Redesigning a two-helix face against a mycobacterial DUF3060 domain protein

The target is a DUF3060 domain-containing protein from Mycobacteriaceae, possibly shown as a single domain: MKWTAWAGALLALAAGCLGGAATAHAVPGDIHIYGVHETHVLDCNGGTLFVNGVNVTIHAVGSCWAVTMQGSQNTVIAENIVNDVTVYGYDQTVYYHNGDPLLFDRGRELGMTNRLQRVPA
The starting binder is a 67-residue minibinder: QSEMSEKELRKFNRIIFLETIDAMKKSGFKVDSEMIEKIYRMFLFLLEDILEFPRFRGGGAEELAAA

Predicted structure:
């Protein structure tokens, strides 16, 4: 995990041109994961987890407000999701132990299979 | 507080789109040009929504933002 795909992206070009837009960047508490063939353990800390990837696995501890996931073969295993889960793409999985979020499987509209469900801790 | 630029996000979104198509084909899923266009529009729409409407964290906000 020391090779996080987007550590460099977090530092990319924040100098100067983004300084004035710092308050317009990602909402505080939100986490954006961009990766391919990666595994992460993170705490949503009440924010929204955004996953854009292929074959990315996230173990989300704590509480996520929401999980939004785009790509294929990604997996999120969360302790708690409060508000909603939205998935775009193919062959993706969101398991959560607690919470009663709204579930939006947008891949299903195209005949793609995703798995969004509460599972025992 | 760094974030990917819009150009970098679009390039990455294209990469995961192409890898998603490849994964579907390898799984035996039928992916013709009409399906590719629909998947492309789906991935492009989400990226643009995230970039322009960060309120998406507000849960199901896509329906609320349909004004």
């Amino acid at each position: 995990m020391k090779w996080t795909a987007w550590a460099g992206a977090l530092l990319a070009l924040a100098a100067g041109c983004l300084g004035g837009a710092a308050t317009a960047h990602a909402v505080p508490g939100d986490i954006h994961i961009y990766g391919v063939h990666e595994t992460h353990v993170l705490d949503c800390n009440g924010g929204t987890l955004f996953v854009n990837g292929v074959n990315v696995t996230i173990h989300a501890v704590g509480s996520c407000w929401a999980v939004t996931m785009q790509g294929s073969q990604n997996t999120v295993i969360a302790e708690n999701i409060v508000n909603d889960v939205t998935v775009y793409g193919y062959d993706q999985t969101v398991y959560y132990h607690n919470g009663d979020p709204l579930l939006f499987d947008r891949g299903r509209e195209l005949g793609m299979t995703n798995r969004l469900q509460r599972v025992p801790a | 507080q760094s974030e990917m630029s819009e150009k970098e996000l679009r390039k990455f979104n294209r990469i995961i789109f192409l890898e998603t198509i490849d994964a579907m084909k390898k799984s035996g899923f039928k992916v013709d040009s009409e399906m590719i266009e629909k998947i492309y529009r789906m991935f492009l729409f989400l990226l643009e929504d995230i970039l322009e409407f960060p309120r998406f964290r507000g849960g199901g906000a896509e329906e609320l933002a349909a004004a």

The site on the target is mostly nonpolar and ringed with polar groups. Its strands contribute H32, Y34, G35, V36, F50, N52, G53, V54, T68, Q70 and Y88. Loops add G71, S72, Q73, G89, Y90, D91 and M112, and helices add W3, R106, G107 and L110. The binder covers it with two helices. From helix 1, F12 and I16 lie over the strands, N13 hydrogen-bonds to target Q70, and T20 hydrogen-bonds to target S72. From helix 2, M42 sits among target Y88, R106, L110 and M112, F43 covers Q70, G71 and G89, and L46 rests on T68, Q70 and Y88. The structures and binding outcomes described here all come from computation; none has been measured.

The first mutant is M42A, in the middle of helix 2. It is predicted to impair binding, so the starting design remains the reference. M42 touches target Y88, R106, L110 and M112, whereas the model does not place A42 reliably enough for its contacts to be read. A likely reason is size: alanine has too little side chain to fill the space that methionine occupies.

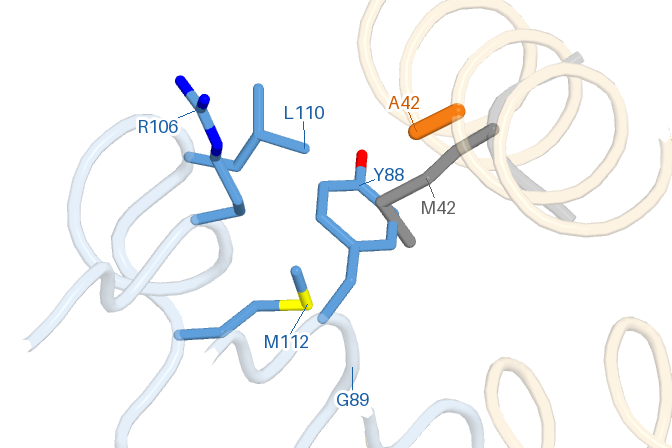
Close-up of M42A, with the old side chain in gray, the new one in orange and target residues Y88, G89, R106, L110 and M112 in blue. Each close-up shows one of several predicted models, with close polar atoms joined by dashes; the text goes by what most predictions agree on, which may be fewer bonds.

Next comes I16T, on helix 1. This mutant is inferior to the reference by the score and is set aside. I16 lies against target N52, G53, V54 and Q70. T16 keeps the first three and adds a hydrogen bond to N52, but loses Q70. The complex resettles, and new contacts appear elsewhere, including a hydrogen bond from binder N13 to target N52. They do not make up the deficit, perhaps because threonine offers less nonpolar surface than isoleucine.

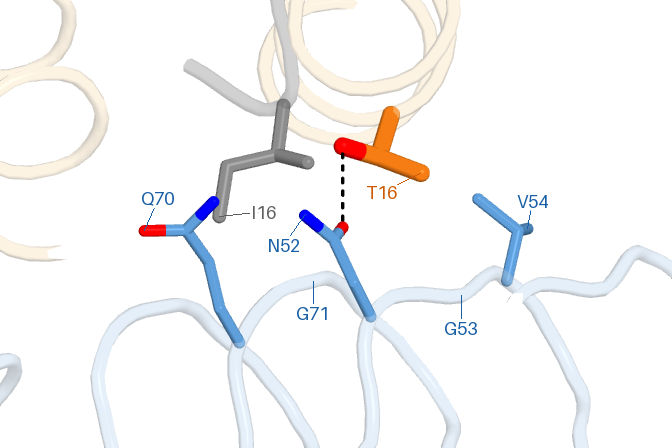
Close-up of I16T beside target residues N52, G53, V54, Q70 and G71.

The A23N mutation is also on helix 1, near the target's polar loop. It is expected to give a stronger binder, and the mutant becomes the new reference. A23 only grazes target S72, Q73 and Y90, while N23 forms a hydrogen bond to S72. The inference is that a polar side chain suits this polar edge better than a small methyl group, although the complex also shifts a little.

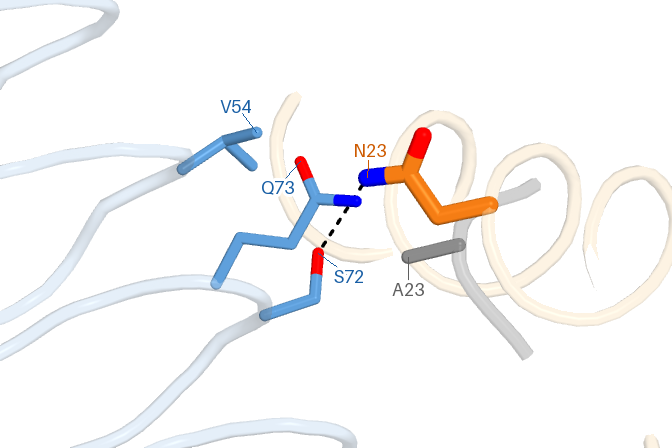
Close-up of A23N near target residues V54, S72 and Q73, with the old binder laid onto the new pose.

E3L changes a residue in the loop before helix 1. The mutant is level with the reference in silico, and the reference is kept. Neither E3 nor L3 holds a lasting contact with the target, which fits the flat result. Binder F45 does gain a contact with target Y88 as the complex moves, but the prediction gives no visible benefit for it.

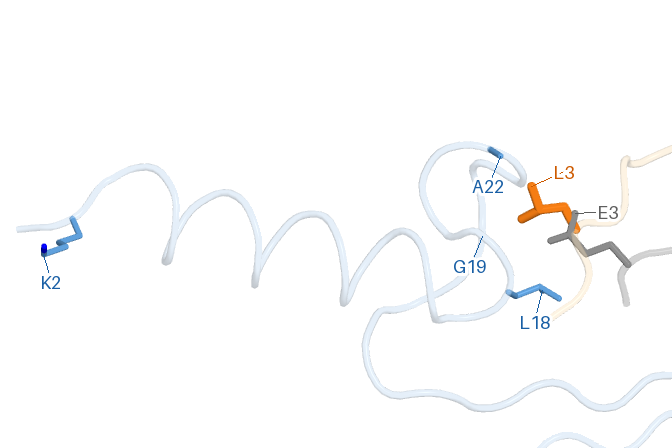
Close-up of E3L, with target residues K2, L18, G19 and A22 drawn.

F29E falls in the loop between the two helices. This mutant outperforms the reference in silico and replaces it. F29 rests on target G111; E29 turns to target Y90 instead, making both a hydrogen bond and a packing contact. Binder N23 also gains a contact with target Q73, while S27 loses its hydrogen bond to Y90. A plausible reading is that a charged, polar side chain is better placed than a large nonpolar ring in this loop beside a tyrosine hydroxyl.

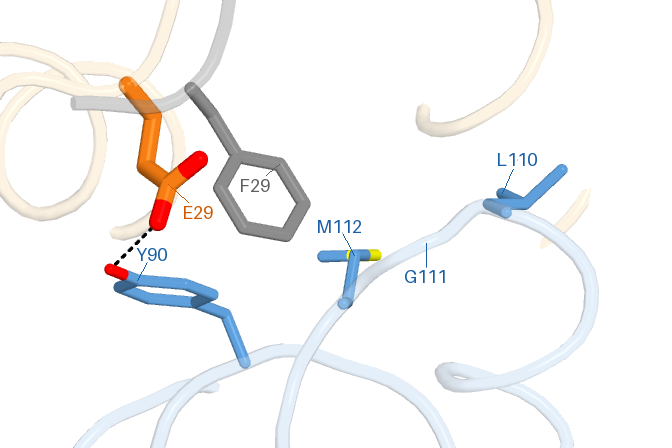
Close-up of F29E with target residues Y90, L110, G111 and M112.

The following mutant combines four mutations, I15K/S27K/L47I/F53I, spread over both helices and the loop after them. By the model it is more likely to bind than the reference, and all four mutations are kept in the new one. I15 has no lasting contact, and K15 just reaches target V36. S27 and K27 both lie against target Y90. L47 touches nothing consistently, while I47 lightly meets target N52 and Q70. F53 gives up a faint contact with target M1. Elsewhere, binder L46 reaches target F50 and I50 reaches H32. Because the mutations arrive together, the gain cannot be assigned to any one of them.

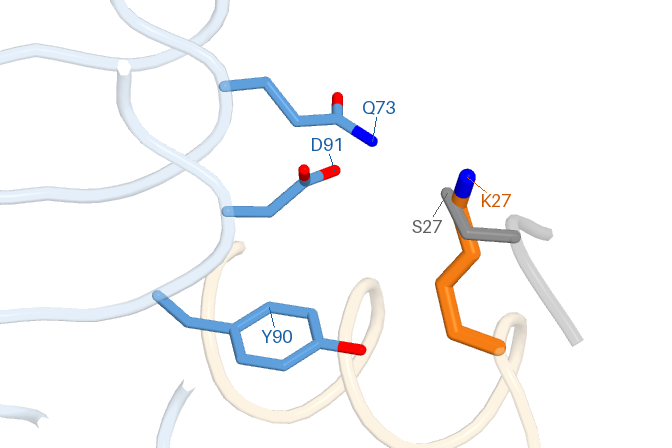
Close-up of S27K, one of the four mutations, with target residues Q73, Y90 and D91.

L46T is on helix 2, facing the strands. The mutant is expected to be a weaker binder, and the reference stands. L46 covers target F50, T68, Q70 and Y88. T46 keeps Q70 and Y88 and adds a hydrogen bond to Q70, but no longer touches F50 or T68; binder I50 also loses target H32. As with I16T, the new hydrogen bond does not offset the loss, probably because threonine is smaller and more polar than leucine.

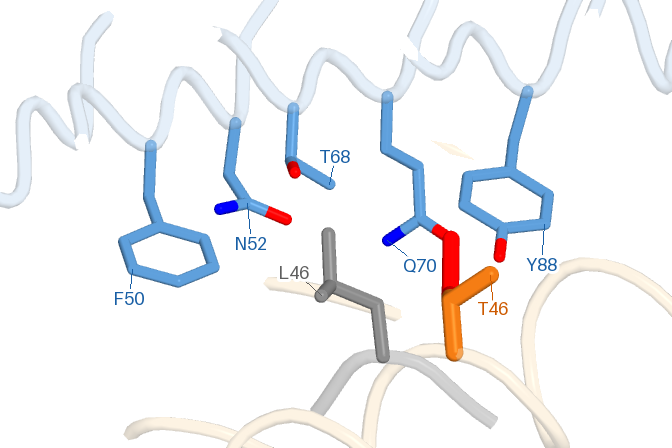
Close-up of L46T with target residues F50, N52, T68, Q70 and Y88.

R57E reverses a charge in the loop after helix 2. The model sees no real difference between this mutant and the reference, which is retained. Neither R57 nor E57 has a lasting contact with the target, so a neutral result is unsurprising.

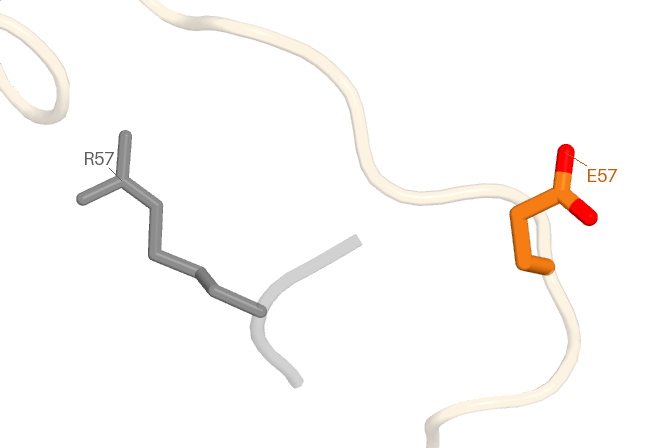
Close-up of R57E with the old binder laid onto the new pose; no target residue is close enough to be drawn.

Q1Y alters the very first residue of the binder. The mutant underperforms in silico, and the reference is unchanged. Q1 brushes target H32 and Y34; Y1 has no lasting contact, and the complex shifts. Losing so slight a contact hardly explains a clear drop, so the cause remains open.

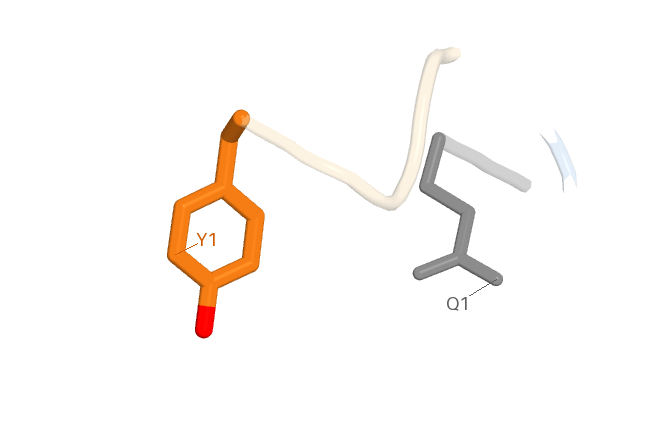
Close-up of Q1Y with the old binder laid onto the new pose; no target residue is close enough to be drawn.

Another combined mutant, F12L/F43V/F45M/A61E, changes three aromatic residues and one alanine in the short third helix. It is predicted to bind far worse than the reference and is dropped. F12 covers target Y34, G35, V36, N52 and G53, but L12 keeps only Y34. F43 touches Q70, G71 and G89, but V43 keeps only Q70. F45 lies on Y88, and M45 merely skims Y88 and R106. Position 61 has no lasting contact in either form. The hydrogen bond from binder N13 to target Q70 also disappears, as do the contacts of L46 with F50 and T68. The loss of aromatic surface is a reasonable suspect, but this mutant cannot show which mutation does the damage.

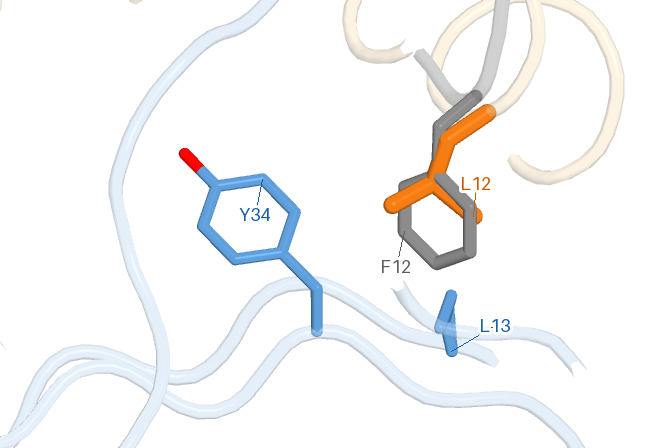
Close-up of F12L, one of the four mutations, with target residues L13 and Y34 and the old binder laid onto the new pose.

F43Y tests one of those positions alone, adding a hydroxyl to the ring. By the score this mutant is inferior, and F43 stays in the reference. Y43 keeps all of the contacts of F43 with target Q70, G71 and G89, and its side chain hydrogen-bonds to the backbone of G71. Even so, binder L46 loses target F50 as the complex adjusts. The added hydroxyl may cost more in this largely nonpolar setting than its hydrogen bond returns.

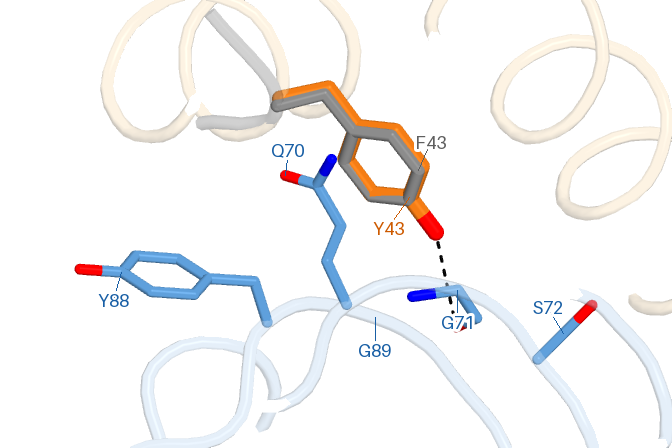
Close-up of F43Y with target residues Q70, G71, S72, Y88 and G89.

M42F returns to the middle of helix 2, this time with a bulky ring. The model expects a much weaker binder, and the reference holds. F42 still touches target Y88, R106 and L110 but loses M112, and the neighbouring F43 loses G89. Alanine at this position is also unfavorable, so the site seems to want a side chain that is long and nonpolar, yet more flexible than a phenyl ring.

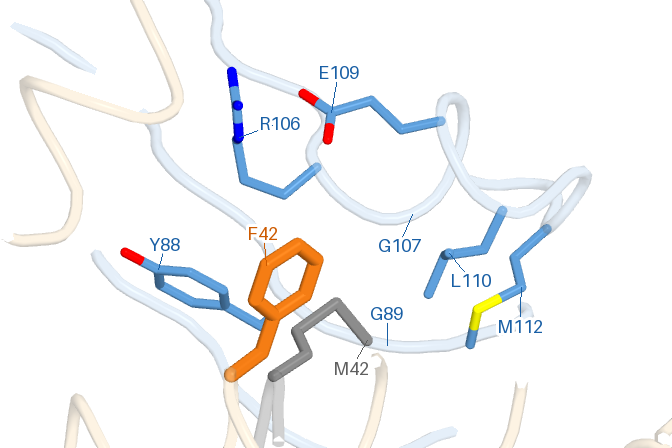
Close-up of M42F with target residues Y88, G89, R106, G107, E109, L110 and M112.

K15R swaps one positively charged residue for another on helix 1. The mutant comes out on a par with the reference, and K15 is kept. K15 only skims target V36, while R15 lies more firmly against it. The firmer contact brings no predicted gain; the shared positive charge may be why the two behave alike.

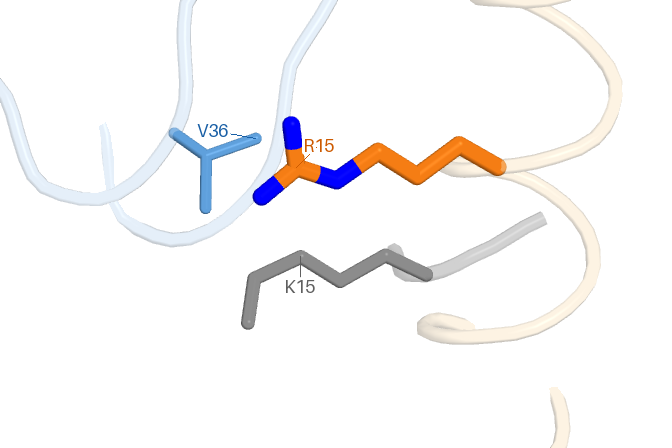
Close-up of K15R with target residue V36.

M35I is near the start of helix 2. This mutation is predicted to impair binding, and M35 remains in the reference. M35 rests on target L110, whereas I35 has no lasting contact with the target. Two neighbours suffer too: binder M42 loses M112 and L46 loses F50. Isoleucine is shorter than methionine, which probably explains why it fails to reach L110.

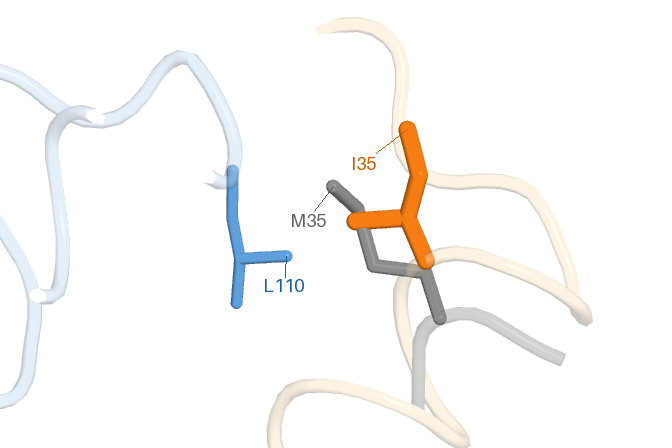
Close-up of M35I with target residue L110.

M4L lies in the loop that leads into helix 1. The mutant is neither better nor worse in silico, and the reference keeps M4. Both M4 and L4 rest on target Y34. The two side chains are similarly nonpolar, so it makes sense that either serves here.

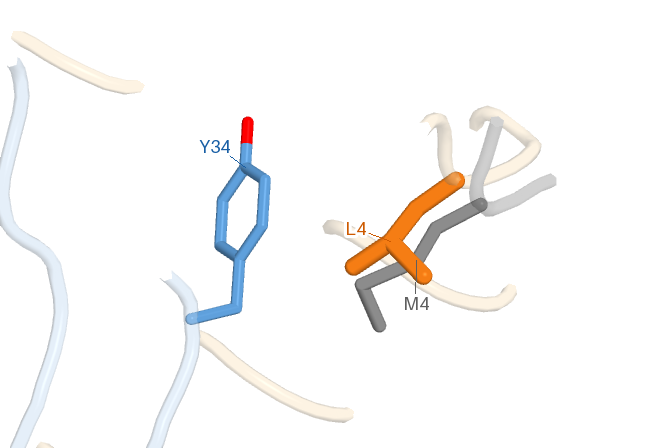
Close-up of M4L with target residue Y34.

I39L exchanges two side chains of equal size on helix 2. The mutant is less likely to bind, by the model, and the reference is not replaced. I39 and L39 both touch target M112, but with leucine the complex shifts, binder M42 loses M112 and L46 loses F50. Since size and polarity match, the difference in branching is the likeliest cause, acting through the neighbours more than through residue 39 itself.

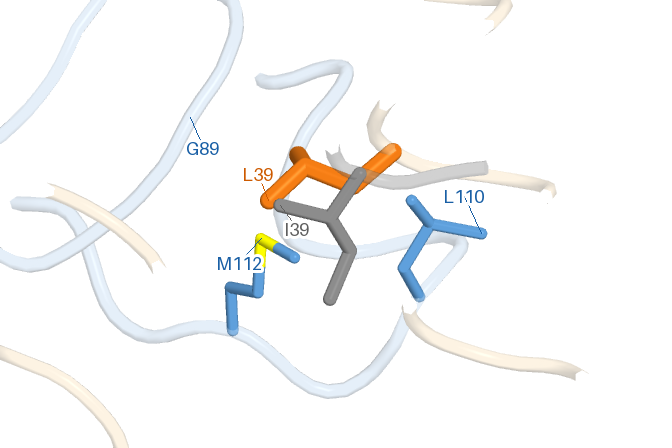
Close-up of I39L with target residues G89, L110 and M112.

E3D shortens the acidic side chain in the first loop. It leaves predicted binding essentially unchanged, and E3 stays. E3 lightly touches target W3, and D3 lightly touches A26 instead. Binder L46 loses its contact with target F50, yet the prediction does not fall. That is a useful caution: losing this one contact, as several weaker mutants do, is not enough by itself to explain their results.

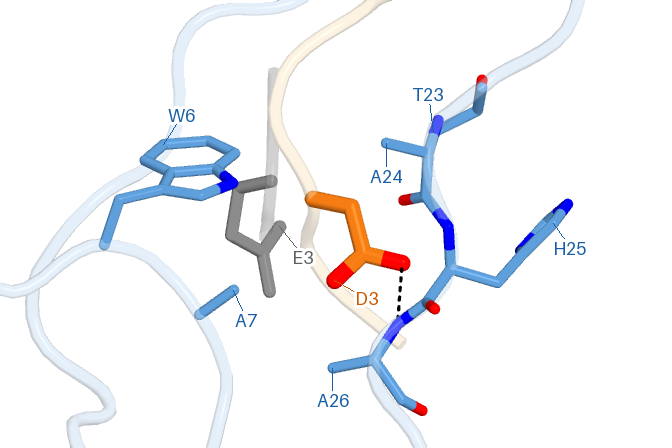
Close-up of E3D with target residues W6, A7, T23, A24, H25 and A26, and the old binder laid onto the new pose.

A61L enlarges a residue on the short third helix. The mutant is indistinguishable from the reference by the score, and A61 is retained. Neither side chain has a lasting contact with the target. The extra nonpolar bulk appears to gain nothing because it does not settle on the target surface.

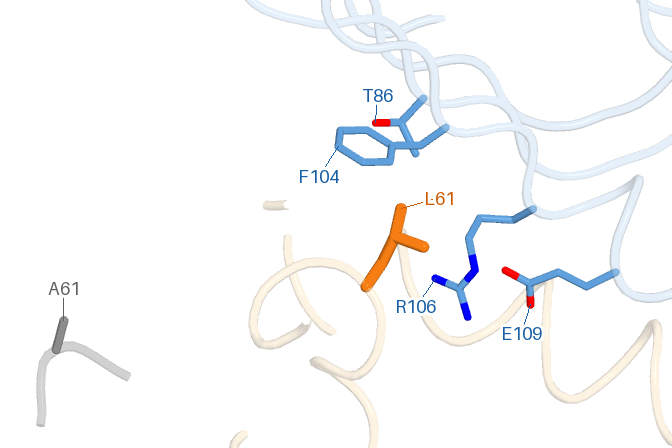
Close-up of A61L with target residues T86, F104, R106 and E109, and the old binder laid onto the new pose.

F43Q puts a polar amide where the phenyl ring sits on helix 2. This mutant is predicted to be far weaker, and the reference survives. F43 covers target Q70, G71 and G89; Q43 keeps only Q70. Binder L46 also loses F50 and T68. Replacing an aromatic, nonpolar side chain with a polar one probably removes much of what holds this part of the interface together.

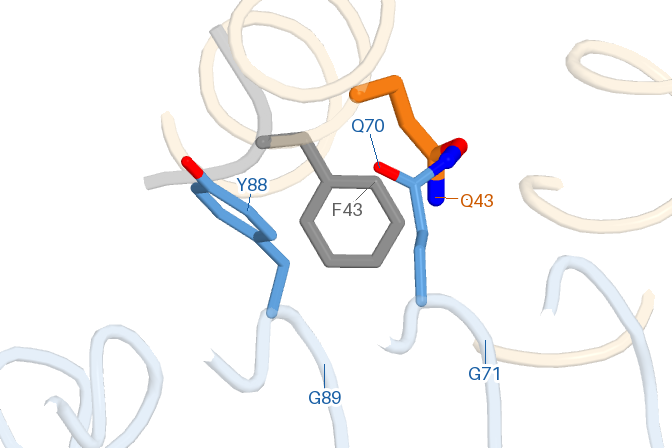
Close-up of F43Q with target residues Q70, G71, Y88 and G89.

The best design is therefore the reference that carries A23N, F29E and I15K/S27K/L47I/F53I, and it is predicted to bind far better than the starting binder: QSEMSEKELRKFNRKIFLETIDNMKKKGEKVDSEMIEKIYRMFLFLIEDILEIPRFRGGGAEELAAA

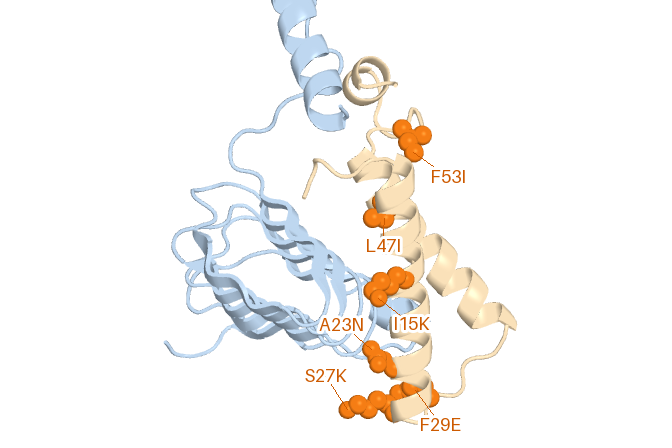
The whole final complex, with the target in pale blue, the binder in pale orange and the side chains that differ from the start as orange spheres.

Taken together, the predictions favor a binder with a nonpolar center and a polar rim. The center rests mainly on helix 2. Position 42 favors methionine over both alanine and phenylalanine, to reach target Y88, R106, L110 and M112. Position 35 favors methionine over isoleucine, to reach L110, and position 39 favors isoleucine over leucine, beside M112. Position 43 favors phenylalanine: tyrosine is worse, glutamine is much worse, and valine appears only in a poor combination. Position 46 favors leucine over threonine, across F50, T68, Q70 and Y88. On helix 1, position 16 favors isoleucine over threonine, against N52, G53, V54 and Q70. F12 has the broadest contact with the strands, but its replacement is tried only alongside others, so its importance is likely rather than shown.

At the rim, polar side chains do well near the target's S72 and Y90: asparagine at position 23 and glutamate at position 29 each improve the prediction on their own. Lysines at 15 and 27 belong to a favorable group, but their separate worth is unknown; arginine serves as well as lysine at 15. Positions 3, 57 and 61 tolerate the changes tried, as position 4 does a swap between nonpolar residues, so they offer little leverage. Position 1 is less forgiving of tyrosine, for reasons the contacts do not reveal.

What to avoid is trading nonpolar surface at the center for a hydrogen bond. I16T, L46T and F43Y each gain one, and each is predicted to bind less well. Near-equal swaps also deserve care there, since I39L keeps its own contact and still does worse. On this target, the model rewards new polar contacts at the edge and a well-fitted nonpolar core left intact.